# Editing a minibinder against a Weissella protein

A phenylalanine sits in a loop beside a valine-rich strand, with a short helical stretch nearby. This is the binding site on a Weissella protein containing a pyridoxamine 5'-phosphate oxidase N-terminal domain.

Target sequence: MTKLTEYVAAAQHMMVLGTAVDEQPSVRVVGFAQDAKAENIFYVVSAPKTPKLAQIQHNKQVAFVTFPGPGGKRISTNQARASVSSKTWPEIAPLFADSEGFKQGHPHPEDEVIIEIQAASLLLDSFVEPAEVISY

Starting binder, 93 residues: MSLEEIRELFVELAREVAKAKGLKIKVEEDDDNNEVTIRFPGVGTASINLRQLFGASPEEVLAAIATLLGALLGPFPAEIISSFYKRFKDAFS

Every structure and binding verdict here comes from computation, not experiment.

The binder lays its third strand along the target's, with Thr45 and Ser47 making backbone hydrogen bonds to target Pro25, Val27 and Val29. Its second helix rests alongside. Each candidate is made from, and compared with, the best design so far, called the template. All edits are to the binder.

## L68Y

After L68Y, how well does this binder bind? Probably less well than before. Leu68, on the second helix, lies against target Val16, Val27, Arg28 and Val29, while the tyrosine candidate has no reliable modelled placement. A bulky ring with a hydroxyl may not fit this largely hydrophobic patch. Leucine stays.

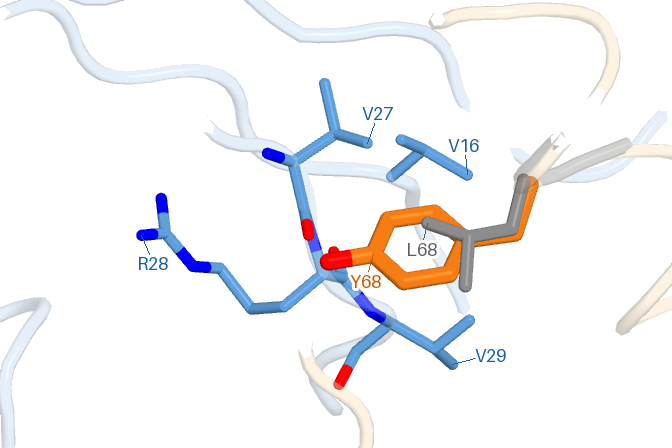
L68Y overlaid on the earlier design's pose near Val16 and Val27 to Val29, with the old side chain gray, the new one orange and target residues blue. Dashes in these pictures mark polar contacts in a single prediction; a bond that most other predictions lack is treated as absent in the text.

## G55N

If G55N goes in, does binding go down? No, it is predicted to hold steady. This loop position only grazes target Gln104 with either residue, so the added amide seems to find no useful partner. The template is unchanged.

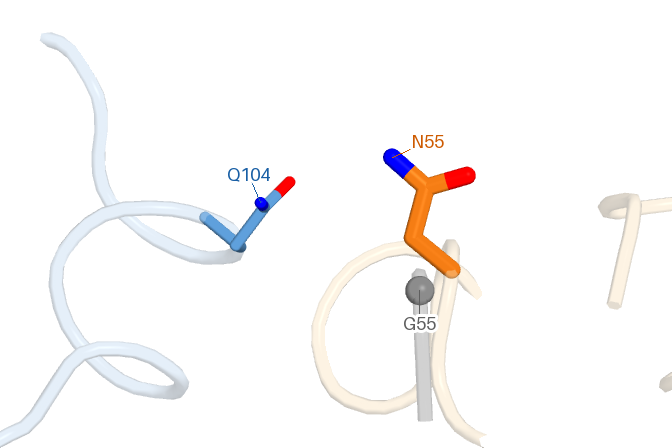
G55N beside target Gln104.

## V43G

How would V43G change engagement with the target? It is predicted to weaken it. Val43, on the third strand, merely brushes target Gln24 and Pro25, yet with glycine the complex cannot be modelled with confidence. Valine favors strand geometry, so flexible glycine may loosen the pairing edge. Valine stays.

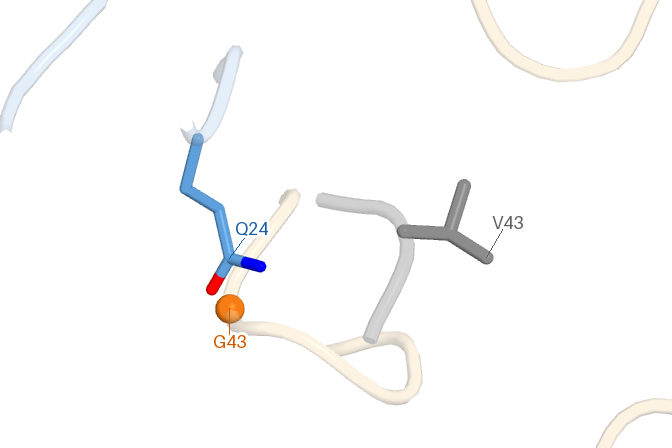
V43G overlaid on the earlier design's pose near target Gln24.

## L72S

Does L72S do anything to binding? Yes, it is expected to weaken it. Leu72, on the second helix, covers target Pro25, and the serine candidate finds no convincing pose. A short polar side chain presumably cannot supply that hydrophobic reach. The edit is dropped.

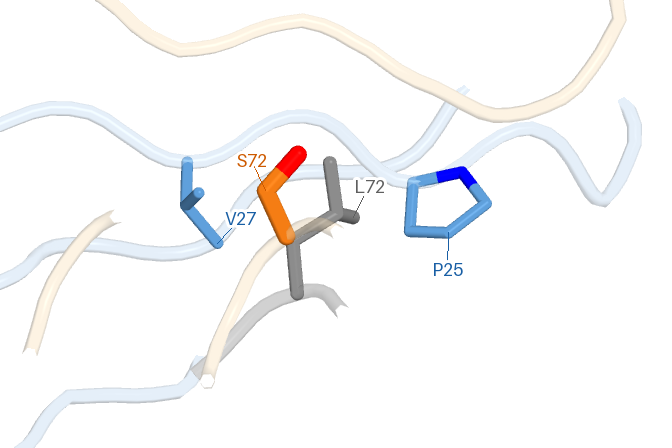
L72S near target Pro25 and Val27.

## N49L

After N49L, how well does the binder bind? Probably about as well as before. Asn49, on the third strand, skims target Gly105, and leucine skims both Gly105 and His106. Binder Arg51 loses its hydrogen bond to the target's Gln104 backbone. A hydrophobic side chain apparently brings no net gain here, and asparagine remains.

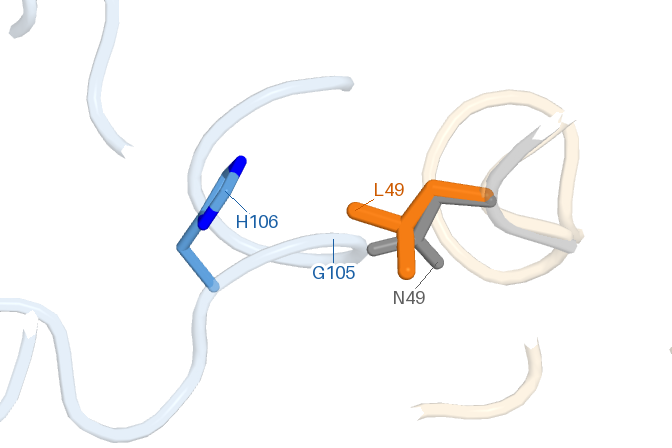
N49L beside target Gly105 and His106.

## Q52L/Y85K

If Q52L/Y85K goes in, does binding go down? No, it is predicted to go up. In the loop after the third strand, Gln52 rests on target Val30, whereas leucine reaches Met14, Val29 and Val30. Position 85, on the third helix, makes no lasting target contact with either residue. Binder Arg51 again loses its hydrogen bond to Gln104.

Leucine plausibly suits this hydrophobic surface, but the edits arrive together and neither can take the credit alone. Both enter the template.

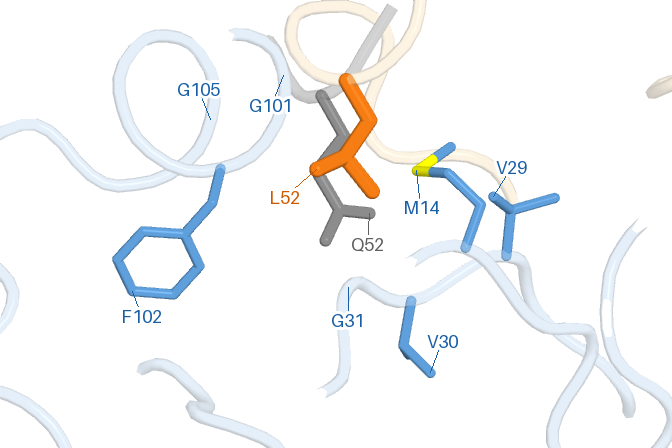
Q52L among target residues including Met14, Val29 and Val30.

## N33R

How would N33R change engagement? It is predicted to strengthen it. This loop residue trades a glancing contact with target Ala47 for equally light ones with Pro48, Lys49 and Thr50, while binder Ser47 stops leaning on target Arg28. These contacts do not explain the gain. Arg33 is carried forward.

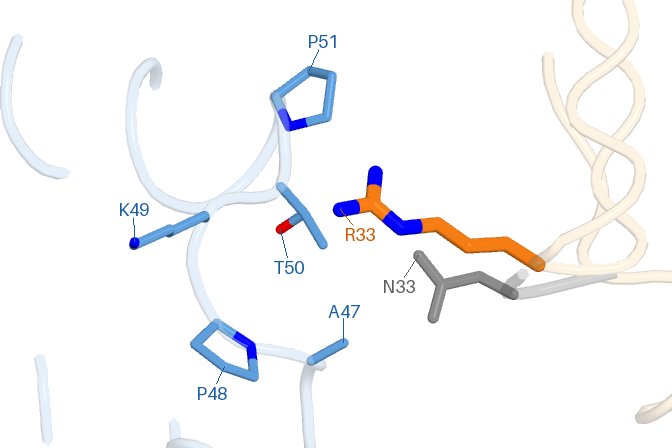
N33R near the target stretch from Ala47 to Pro51.

## R51T

Does R51T do anything to binding? Yes, it is predicted to weaken it greatly. Loop residue Arg51 lies against target Gln104, but threonine only grazes Gln104 and Gly105. The hydrogen bond that binder Asn49 now makes to the target's Gly105 backbone also disappears. Arginine's long side chain may help seat the loop on the target helix, and it stays.

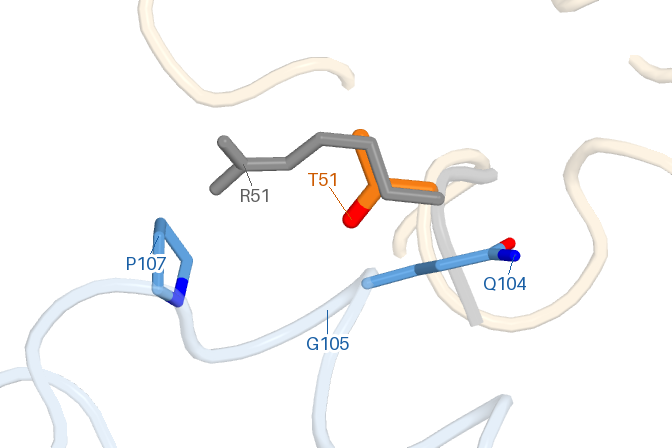
R51T near target Gln104, Gly105 and Pro107.

## S47K

After S47K, how well does the binder bind? Probably less well than before. Both residues keep the third strand's backbone hydrogen bonds to target Val27 and Val29, so those bonds do not explain the decline. Lysine may bring unwelcome bulk or positive charge close to target Arg28. The template keeps serine.

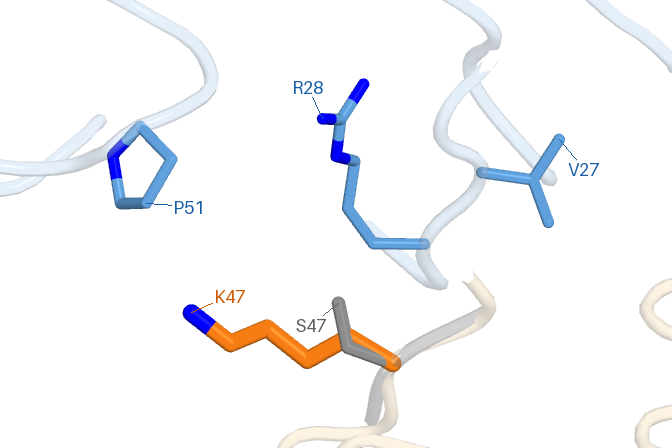
S47K near target Val27, Arg28 and Pro51.

## L52V

If L52V goes in, does binding go down? Yes, it is predicted to drop sharply. Leu52 sits on target Val29 and Val30 in the template, while valine settles against Met14 instead. Binder Asn49 loses its hydrogen bond to Gly105, and binder Phe54 leaves Gln104. Being hydrophobic is apparently not enough, and valine may be too short to hold the loop in place. Leucine stays.

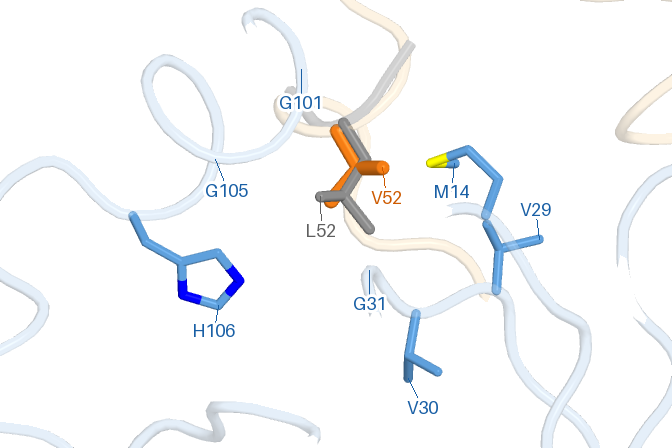
L52V among target residues including Met14, Val29 and Val30.

## L53T

How would L53T change engagement? It is expected to weaken it greatly. Loop residue Leu53 lightly touches target Met14 and Phe67, and threonine keeps only the Met14 contact. Binder Asn49's hydrogen bond to Gly105 goes too. The cost is large for such light contacts, which suggests that leucine also supports the loop's shape. The edit is dropped.

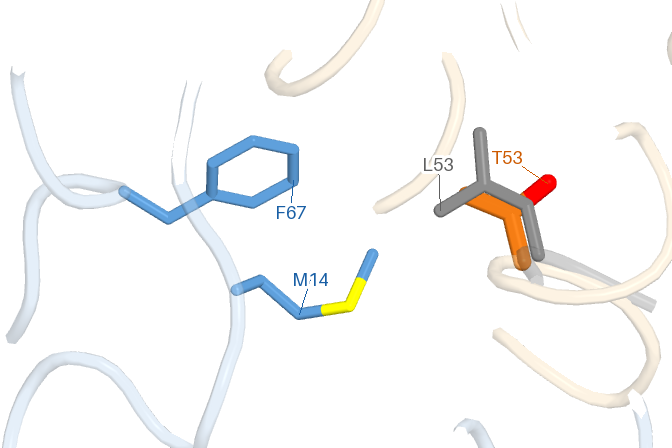
L53T near target Met14 and Phe67.

## N49Q

Does N49Q do anything to binding? Yes, it is predicted to strengthen it. Asparagine and glutamine both hydrogen-bond to the target's Gly105 backbone, so no new contact accounts for the gain. Glutamine's extra carbon may let the amide reach more comfortably, an option the earlier leucine lacks. Gln49 joins the template.

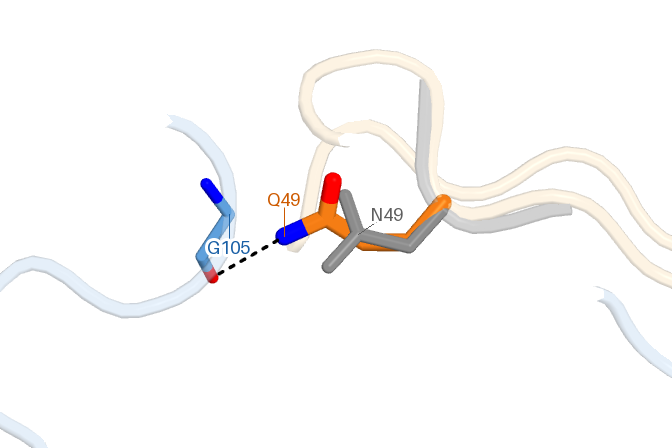
N49Q beside target Gly105.

## S83N

After S83N, how well does the binder bind? Probably about as well as before. Neither residue holds a contact with the target from this spot on the third helix, consistent with a polar swap making little difference. Serine remains.

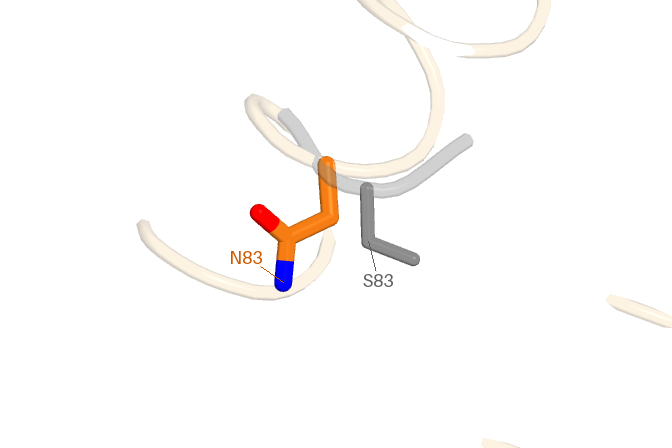
S83N, with no target residue close enough to draw.

## L52R

If L52R goes in, does binding go down? Yes, it is predicted to fall steeply. Leu52 now rests on target Val29, Val30 and Gly105. Arginine touches Met14, Val29, Val30 and His106, and even hydrogen-bonds to His106. However, binder Ile48 comes off Val29, and binder Gln49 loses its bond to Gly105. A long, charged side chain seems to displace its neighbors in a space that suits leucine. The template is unchanged.

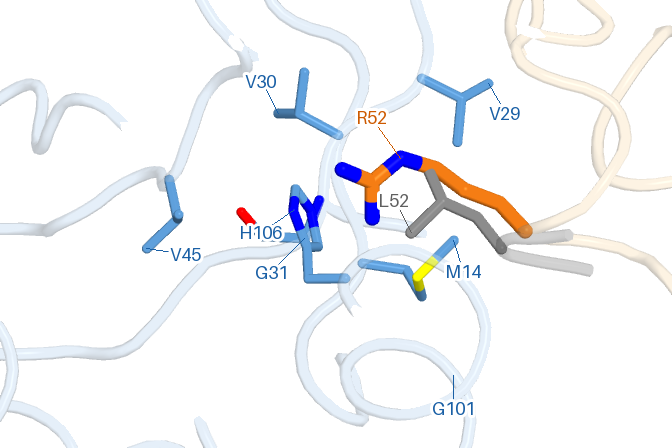
L52R among target residues including Met14, Val29, Val30 and His106.

## L72V

How would L72V change engagement? It is predicted to weaken it greatly. Leu72 now spans target Pro25 and Val27, and the valine candidate yields no dependable pose. Like serine, valine is shorter than leucine and less suited to a helix, so reach and helix stability may both matter. Leucine stays.

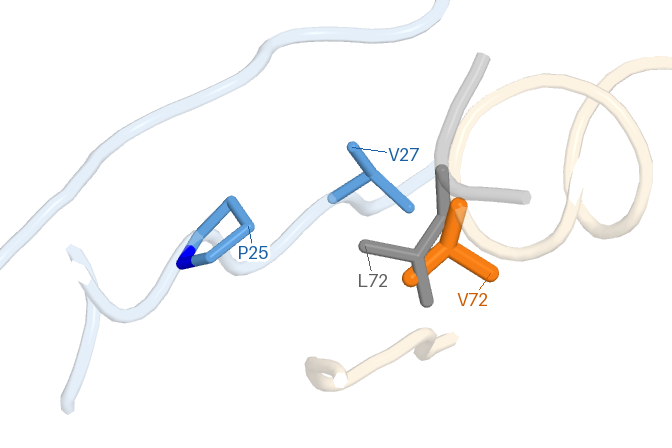
L72V near target Pro25 and Val27.

## F84I

Does F84I do anything to binding? Yes, it is predicted to strengthen it. Neither side chain at this third-helix position stays in touch with the target, so the contacts offer no explanation. A change in the binder's own packing is one possibility. Ile84 is kept.

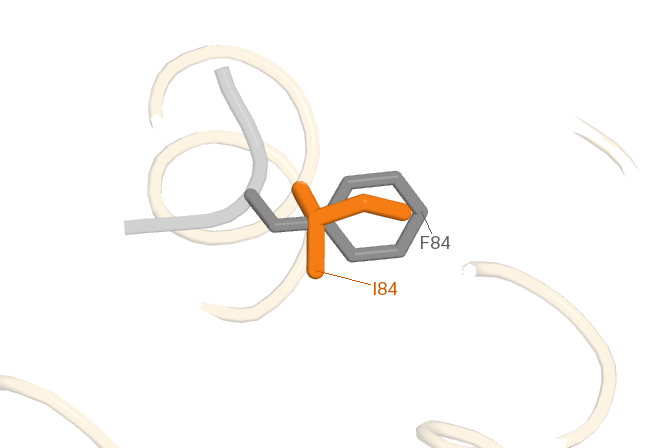
F84I, with no target residue close enough to draw.

## N33R/N49Q/Q52L/F84I/Y85K

Which design comes out best overall? The one carrying these edits together. It is predicted to bind far better than the starting design, and its interface is modelled with confidence.

Final sequence: MSLEEIRELFVELAREVAKAKGLKIKVEEDDDRNEVTIRFPGVGTASIQLRLLFGASPEEVLAAIATLLGALLGPFPAEIISSIKKRFKDAFS

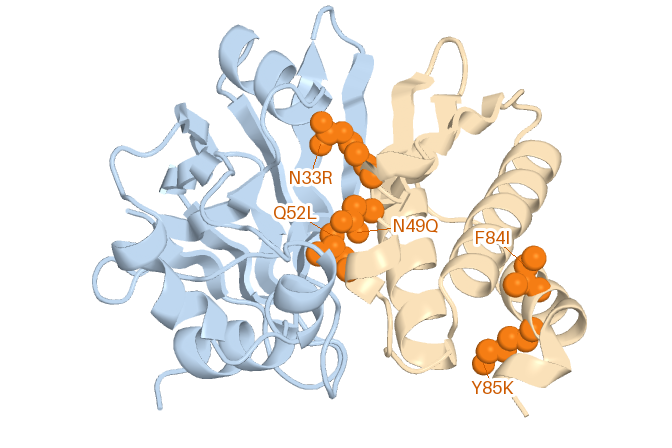
The whole final complex, with the target pale blue, the binder pale orange and side chains that differ from the start as orange spheres.

## What does this target want from a binder?

The predictions favor a strand paired with the target's Pro25 to Val29 stretch. Binder Thr45 and Ser47 supply the backbone hydrogen bonds, Thr45 also bonds to target Ser26, and Ile48 covers Val29. Serine is preferred to lysine at 47, and valine to glycine at 43.

On the second helix, they favor leucine at 68, over target Val16 and Val27 to Val29, and at 72, over Pro25 and Val27. Tyrosine at 68 and short side chains at 72 fare poorly. Binder Ala64 lies against target Phe67.

At the strand's end and in the following loop, they favor glutamine's amide at 49 for the Gly105 backbone and a long arginine at 51, which lies against Gln104 as binder Phe54 does. Leucine is preferred at 52, over Val29 and Val30, and at 53, by Phe67. Shortening the side chain at 51, 52 or 53, or putting arginine at 52, carries a large predicted cost, each time with loss of the hydrogen bond to Gly105.

Arg33 and Ile84 are also favored, though their contacts do not show why.